Target: a HypC/HybG/HupF family hydrogenase formation chaperone from Bacillota.

Target sequence: MCLAICGEIKSLELPFARVNVNGIETQINIELVSELKIGDHVLIHAGFAIEKINNEYFDYLNKTFKKMLEEDDYYDK

Starting minibinder sequence: SPNLSREVLRYLLELYRYERAGDEARAWEVLERGLAEAARRGEIEALAELMKEFAGFPSYDDIIRAIEEMLA

In silico complex, binder last:
């Protein structure tokens, strides 16, 4: 996902949530995805949760992004 | 998307234009209005599916162009 990032739900303040993305907390809108709870992982796009992702997929994405940051590589475009 | 009304598509176009400009406050305002309109029309699921599709695009310019074509 070129225009999406991963985060973990830390608190719910409907219609918003606070999410942690690599140690940074930010607020997103969660009205597009049902059944979110604290500890869930989401794809974030344009300030919105767009999909709930399972823990295994989140761990995979997190390892991939972490590896790229350590190599000082960066996605753009 | 063939499942979204033109009114909701216009709100979505404005959303991505504000996102491209980095104007997060106006992007949130427009989305709230667009979500309300989509809810009134029963189009929340269609909106979510289209935004999920757009999350795979390489840039906001490509998303905006696609919506403009849908509205043409």
């Amino acid at each position: 996902m070129c225009l999406a990032i991963c985060g973990e739900i830390k608190s719910l303040e409907l219609p918003f949530a606070r999410v942690n993305v690599n140690g940074i907390e930010t607020q997103i809108n969660i009205e597009l995805v049902s059944e979110l709870k604290i500890g869930d992982h989401v794809l974030i796009h344009a300030g919105f949760a767009i999909e709930k992702i399972n823990n295994e997929y989140f761990d995979y994405l997190n390892k991939t992004f972490k590896k790229m940051l350590e190599e000082d590589d960066y996605y753009d475009k | 998307s063939p499942n979204l009304s033109r009114e909701v598509l216009r709100y979505l176009l404005e959303l991505y234009r504000y996102e491209r400009a980095g104007d997060e406050a106006r992007a949130w305002e427009v989305l709230e209005r667009g979500l309300a309109e989509a809810a009134r029309r029963g189009e929340i699921e269609a909106l979510a599916e289209l935004m999920k599709e757009f999350a795979g695009f390489p840039s906001y310019d490509d998303i905006i162009r696609a919506i403009e074509e849908m509205l043409a």

Every structure and outcome here comes from computational prediction, not from an assay.

## Positions 54 and 58

What happens when the starting binder changes phenylalanine 54 to glutamine and proline 58 to tyrosine?

The mutant is disfavored by the calculation, so the starting design remains the current lead. Phe54, in helix 3, only grazes the target's Leu3 and His45, and the loop residue Pro58 brushes its Cys2 and Leu3. The mutant cannot be placed reliably on the target. The original residues may support the binder's own shape, but the effects of the two changes cannot be separated.

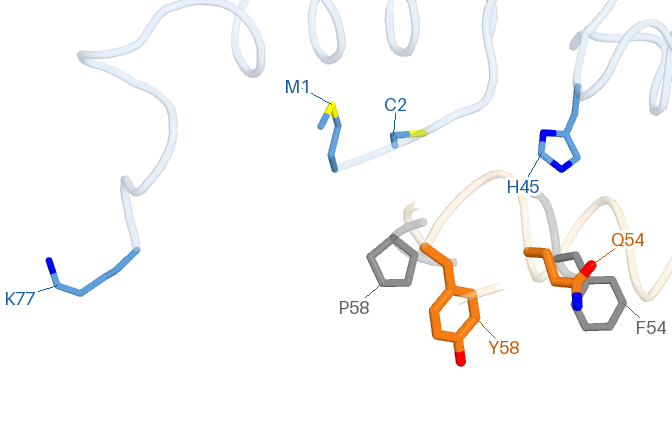
Phenylalanine 54 to glutamine and proline 58 to tyrosine, with old side chains in gray, new ones in orange, and target residues including Met1, Cys2 and His45 in blue. Throughout, dashed lines are the polar contacts of just the one model drawn; the description keeps to bonds found in a majority of the models.

## Positions 59 and 60

How does the binder fare with serine 59 to tryptophan and tyrosine 60 to histidine?

The modelled interface deteriorates sharply, and both changes are dropped. In the current lead, the loop residue Ser59 hardly reaches the target's Leu3, while Tyr60 in helix 4 rests against it. The mutant has no dependable predicted placement. A smaller, more polar ring may cover that leucine poorly, or tryptophan may crowd the loop.

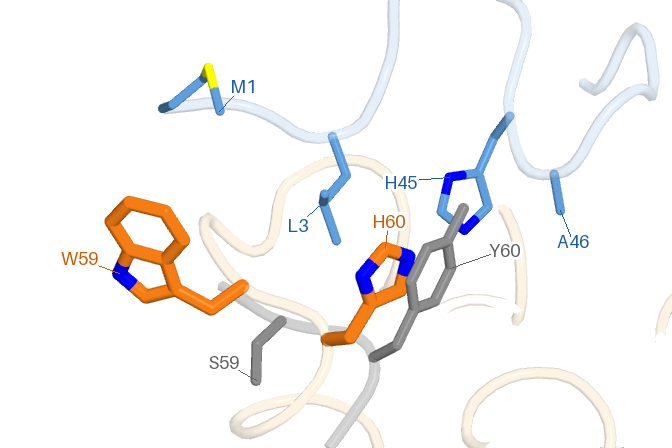
Serine 59 to tryptophan and tyrosine 60 to histidine, shown with target Met1, Leu3, His45 and Ala46.

## Position 51

What does changing methionine 51 to tyrosine in binder helix 3 do?

The calculation disfavors it, and methionine stays. Met51 lies against the rings of the target's His45 and Phe48, whereas the tyrosine mutant gives no trustworthy arrangement of the complex. A flexible, nonpolar chain plausibly fits between those rings more easily than a rigid aromatic one.

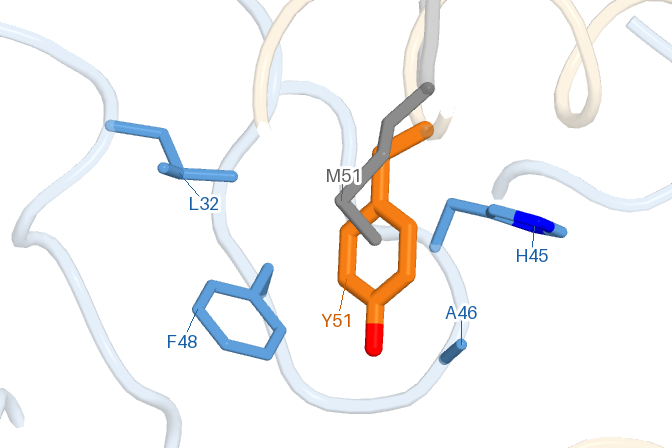
Methionine 51 to tyrosine, shown with target Leu32, His45, Ala46 and Phe48.

## Position 19

In binder helix 1, what is the effect of glutamate 19 to tryptophan?

The modelled interface improves, and this mutant becomes the current lead. Glu19 touches the target's Ala46; Trp19 keeps that contact and adds a hydrogen bond to the Ala46 backbone. Tryptophan offers a broad nonpolar face and a hydrogen bond donor, which probably suit this uncharged loop better than a carboxylate does.

Elsewhere, binder Tyr16 gains contact with target Ala46 and binder Leu31 with target Asn29 and Gly47, while binder Trp28 leaves target Phe16.

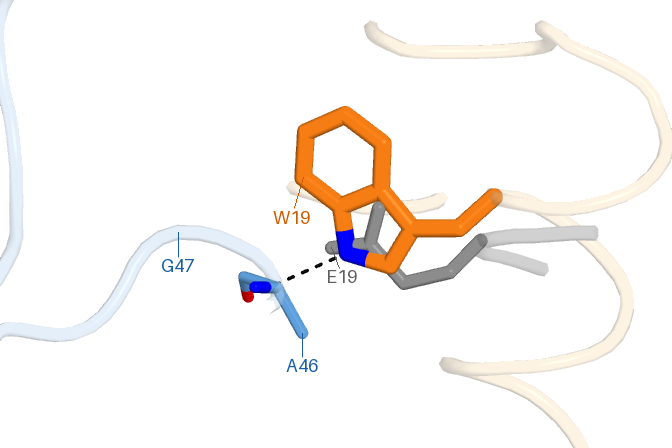
Glutamate 19 to tryptophan, shown with target Ala46 and Gly47.

## Position 31

What follows from changing leucine 31 to tryptophan in binder helix 2?

The modelled interface is essentially unchanged in quality, so the current lead keeps leucine. Leu31 meets the target's Asn29, Gly47 and Phe48, but Trp31 retains only Phe48. Binder Trp19 takes over Gly47, and binder Trp28 shifts from target Gln27 and Ile28 to Asn29 and Phe48. The extra bulk seems mainly to redistribute contacts.

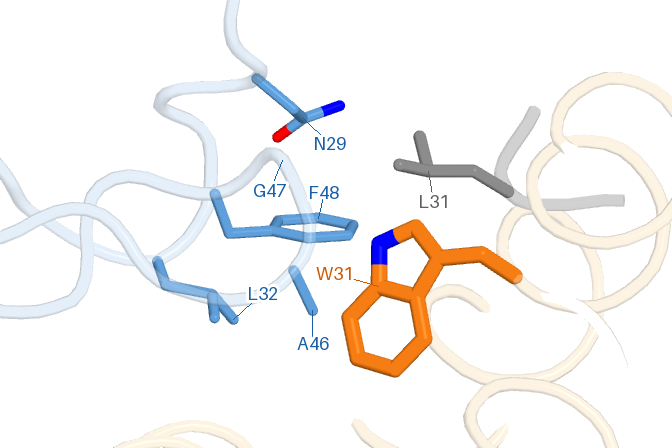
Leucine 31 to tryptophan, shown with target residues including Asn29, Gly47 and Phe48.

## Position 31 again

And if the change is leucine 31 to isoleucine?

This mutant is favored by the calculation and is carried forward. Ile31 still touches the target's Asn29 and Phe48, while target Gly47 passes to binder Trp19, and binder Trp28 regains target Phe16. Leucine and isoleucine are equal in size, so the benefit probably comes from shape: branching nearer the backbone may let the neighboring side chains settle better.

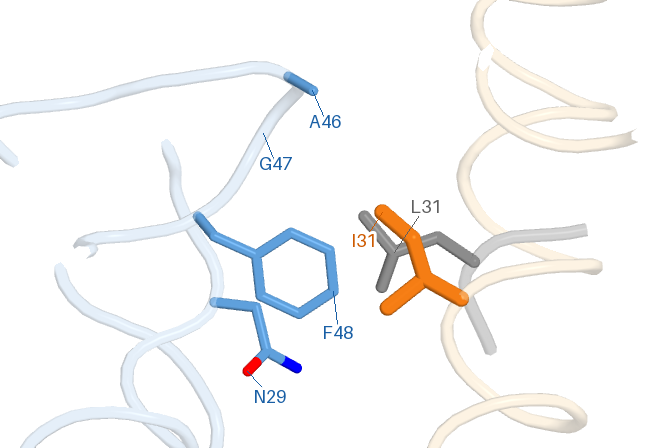
Leucine 31 to isoleucine, shown with target Asn29, Ala46, Gly47 and Phe48.

## Position 51 again

How does the current lead respond to methionine 51 to phenylalanine?

The change is strongly disfavored by the calculation and is set aside. Phe51 keeps methionine's contacts with the target's His45 and Phe48 and also reaches its Leu32 and Ile50. Meanwhile, binder Trp28 switches partners and binder Ile31 loses target Asn29. These contacts do not explain so large a setback, although the tyrosine result also suggests that a rigid ring fits poorly here.

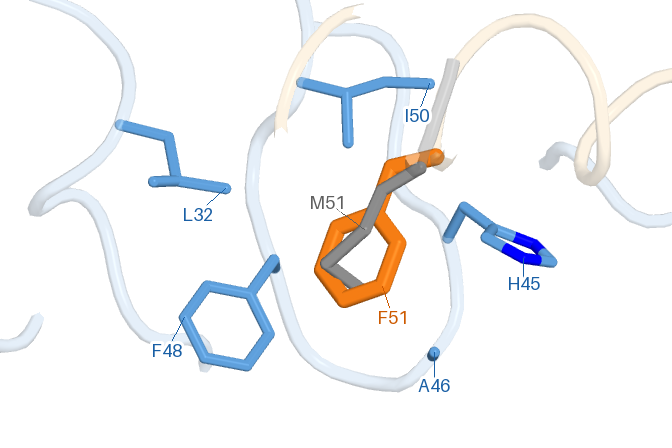
Methionine 51 to phenylalanine, shown with target residues including Leu32, His45, Phe48 and Ile50.

## Position 28

What comes of tryptophan 28 to glutamate in binder helix 2?

The calculation has no clear preference, and the current lead stands. Trp28 spreads across the target's Phe16, Gln27 and Ile28, whereas Glu28 merely skims Phe16. Binder Trp19 also loses its hydrogen bond to target Ala46, and binder Ile31 its contact with target Asn29. The large ring at position 28 therefore appears dispensable.

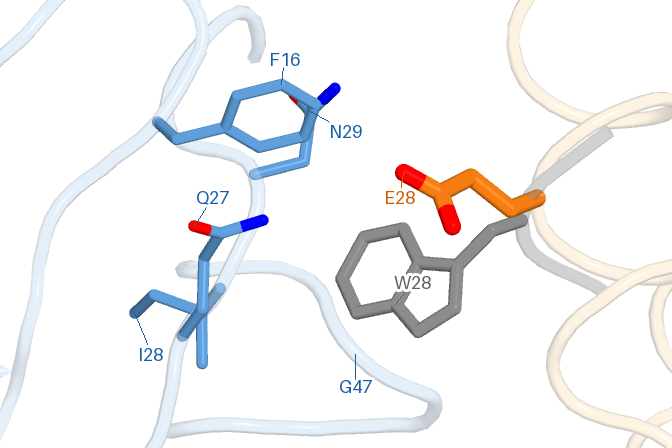
Tryptophan 28 to glutamate, shown with target residues including Phe16, Gln27 and Ile28.

## Position 52

Where does lysine 52 to tryptophan, in binder helix 3, leave the design?

The modelled interface deteriorates, so lysine is retained. Lys52 leans on the target's Ile50. Trp52 does too, and it adds both contact and a hydrogen bond with target Glu51, so the contacts alone do not account for the result. One possibility is that a positive charge near that glutamate is worth more than the new bond.

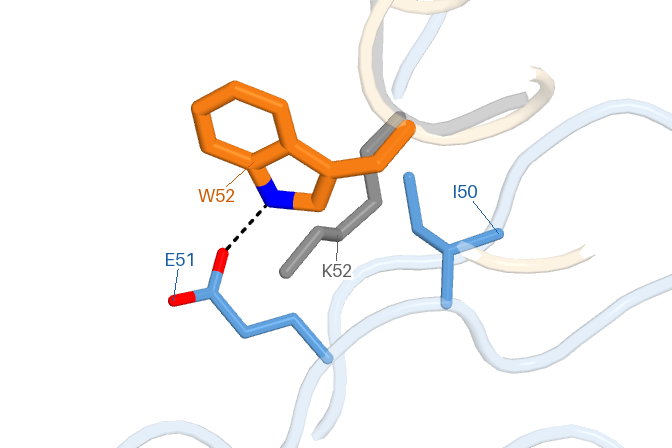
Lysine 52 to tryptophan, shown with target Ile50 and Glu51.

## Position 48

Also in binder helix 3, what does alanine 48 to lysine do?

The modelled interface holds steady, and the change is not adopted. Either side chain touches the target's Leu32. Lysine's hydrocarbon stem can probably stand in for alanine's methyl group, with its charged tip adding little.

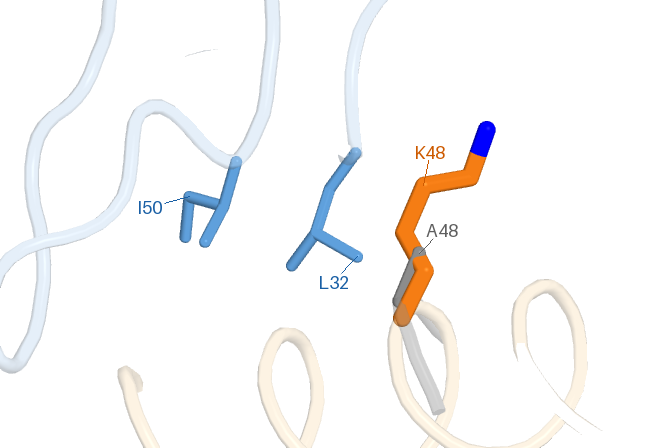
Alanine 48 to lysine, shown with target Leu32 and Ile50.

## Positions 28 and 63

What happens when the binder combines tryptophan 28 to alanine with isoleucine 63 to valine?

The calculation favors the pair, making this mutant the current lead. Ala28 has no lasting contact with the target, giving up its Phe16, Gln27 and Ile28. In helix 4, Val63 only brushes the target's Leu3, which Ile63 pressed against. Binder Trp19 loses its hydrogen bond to target Ala46, and binder Tyr16 and Ile31 part from target Ala46 and Asn29, respectively.

In return, binder Lys52 reaches target Glu51 and binder Tyr60 reaches target His45. Smaller side chains may let the binder seat itself better, but neither change can be credited alone.

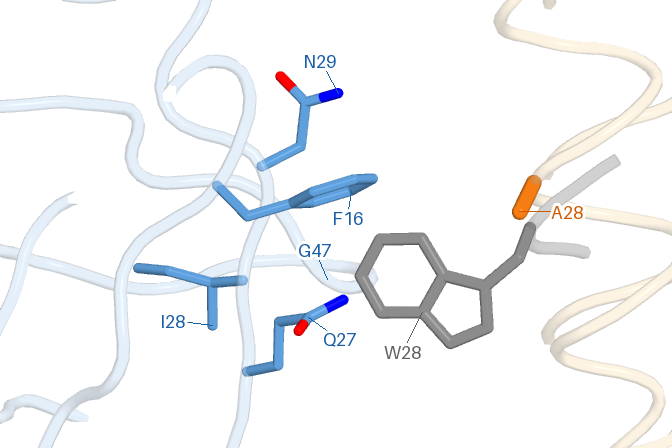
Tryptophan 28 to alanine, shown with target residues including Phe16, Gln27 and Ile28.

## Position 19 again

In this background, what is the effect of returning binder tryptophan 19 to glutamate?

The reversal is disfavored by the calculation, and tryptophan stays. Trp19 covers the target's Ala46 and Gly47, while Glu19 reaches only Ala46. Binder Ala55 also loses its backbone hydrogen bond to target Cys2, and binder Tyr60 separates from target His45. Because Trp19 already lacks its own hydrogen bond in the current lead, its advantage probably lies in covering the loop.

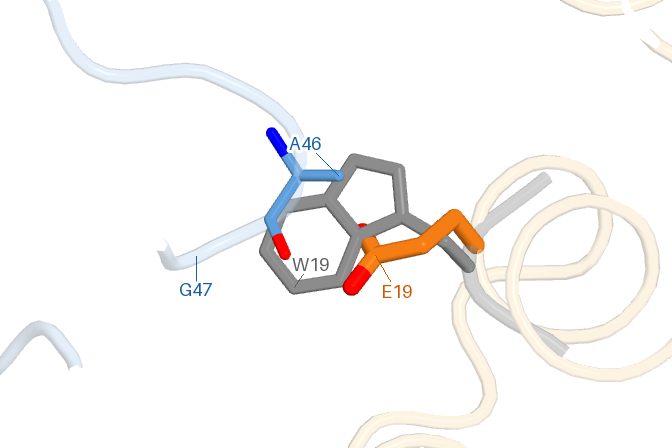
Tryptophan 19 to glutamate, shown with target Ala46 and Gly47.

## Positions 31 and 55

How does the binder fare with isoleucine 31 to valine and alanine 55 to proline?

The modelled interface deteriorates greatly, and neither change is kept. Val31 touches the target's Phe48, as Ile31 does. In helix 3, Pro55 preserves alanine's backbone hydrogen bonds to the target's Cys2 and Leu3 and its contact with His45, adding Ala4 and Ile50. However, binder Met51 loses target His45 and binder Lys52 loses target Ile50. Proline may distort the helix, though the shorter valine could also contribute.

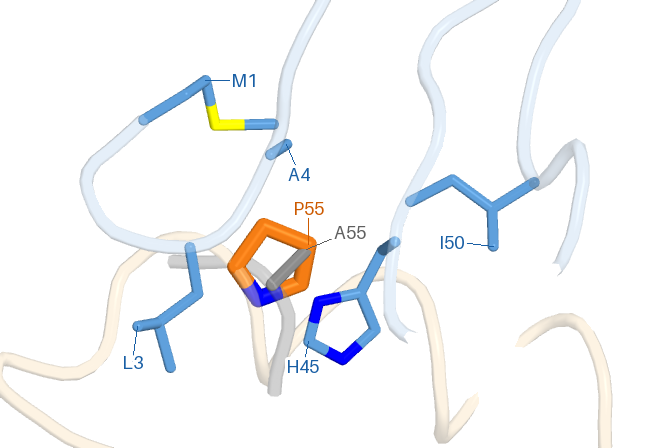
Alanine 55 to proline, shown with target residues including Leu3, Ala4, His45 and Ile50.

## Position 60

What results from tyrosine 60 to methionine in binder helix 4?

The calculation disfavors this mutant, leaving tyrosine in place. Tyr60 spans the target's Leu3 and His45, but Met60 touches only Leu3. Tyrosine's broad ring seems better able to bridge them. The earlier mutant carrying histidine here is consistent with that reading, although it included a second change.

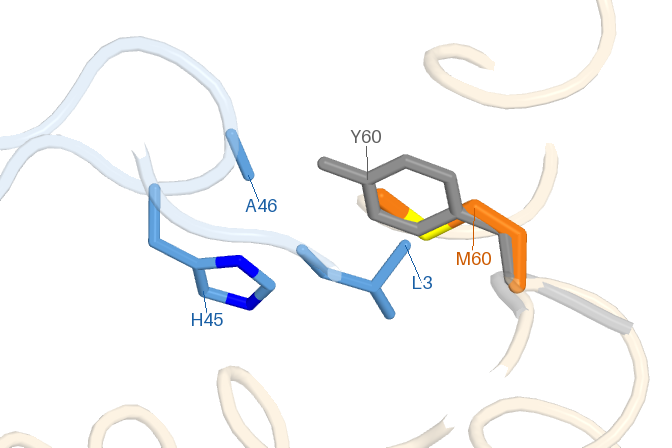
Tyrosine 60 to methionine, shown with target Leu3, His45 and Ala46.

## Position 15

What does leucine 15 to phenylalanine do in binder helix 1?

The modelled interface improves, and the mutant takes over as the current lead. Leu15 sits against the target's Phe48; Phe15 keeps that contact and extends to target Ala46, while binder Leu35 loses touch with target Glu31. The larger, flat side chain probably covers this nonpolar patch more fully.

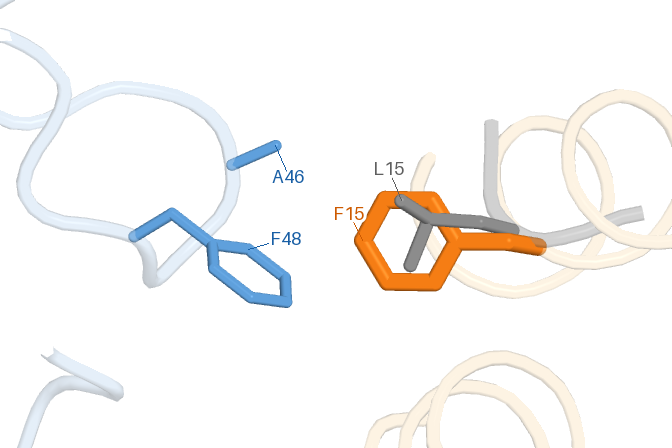
Leucine 15 to phenylalanine, shown with target Ala46 and Phe48.

## Position 55

How does the current lead respond to alanine 55 to tryptophan?

The change is disfavored by the calculation, so alanine remains. Trp55 still meets the target's His45 and adds its Ala4, Leu43 and Ile50, but the backbone hydrogen bonds to target Cys2 and Leu3 disappear. The bulky ring likely holds the two backbones apart, at a cost that the added contacts do not repay.

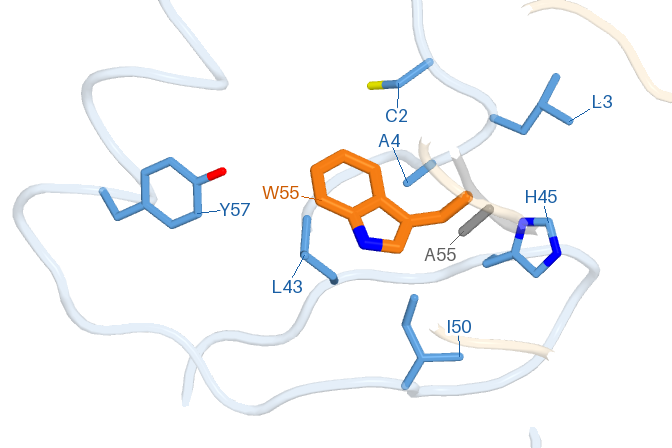
Alanine 55 to tryptophan, shown with target residues including Cys2, Leu3, Ala4, Leu43, His45 and Ile50.

## The resulting design

The best design overall is the mutant that introduces Phe15, and the calculation strongly favors it over the start. It carries leucine 15 to phenylalanine, glutamate 19 to tryptophan, tryptophan 28 to alanine, leucine 31 to isoleucine and isoleucine 63 to valine.

Final sequence: SPNLSREVLRYLLEFYRYWRAGDEARAAEVIERGLAEAARRGEIEALAELMKEFAGFPSYDDVIRAIEEMLA

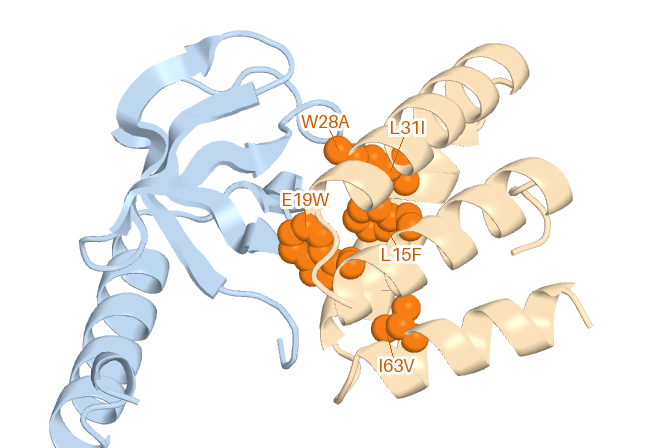
The whole final complex, with the target in pale blue, the binder in pale orange and the side chains that differ from the start as orange spheres.

## What this target wants from a binder

The predictions favor close, largely nonpolar coverage of the target from His45 to Phe48. On the binder, that means aromatic rings at positions 15 and 19 over the Ala46 loop, isoleucine at 31 against Phe48, and flexible methionine at 51 against His45 and Phe48. Binder Tyr16 hydrogen bonds to target His45 and binder Leu35 touches target Phe48, though neither position is varied.

Near the target's amino terminus, the predictions favor a small alanine at binder position 55, whose backbone bonds to target Cys2 and Leu3, and tyrosine at 60, bridging target Leu3 and His45. Lysine is preferred to tryptophan at 52, beside target Ile50 and Glu51. Binder position 48 accepts alanine or lysine, and position 28 needs no large side chain.

The predictions argue against glutamate at binder position 19, phenylalanine or tyrosine at 51, tryptophan at 52 or 55, and methionine at 60. Proline at 55 and the changes at 54, 58 and 59 are also suspect, but appear only in double mutants. Added aromatic bulk is favored where helix 1 meets the target's Ala46 loop and disfavored at the positions tried in helix 3, even when it touches more of the target.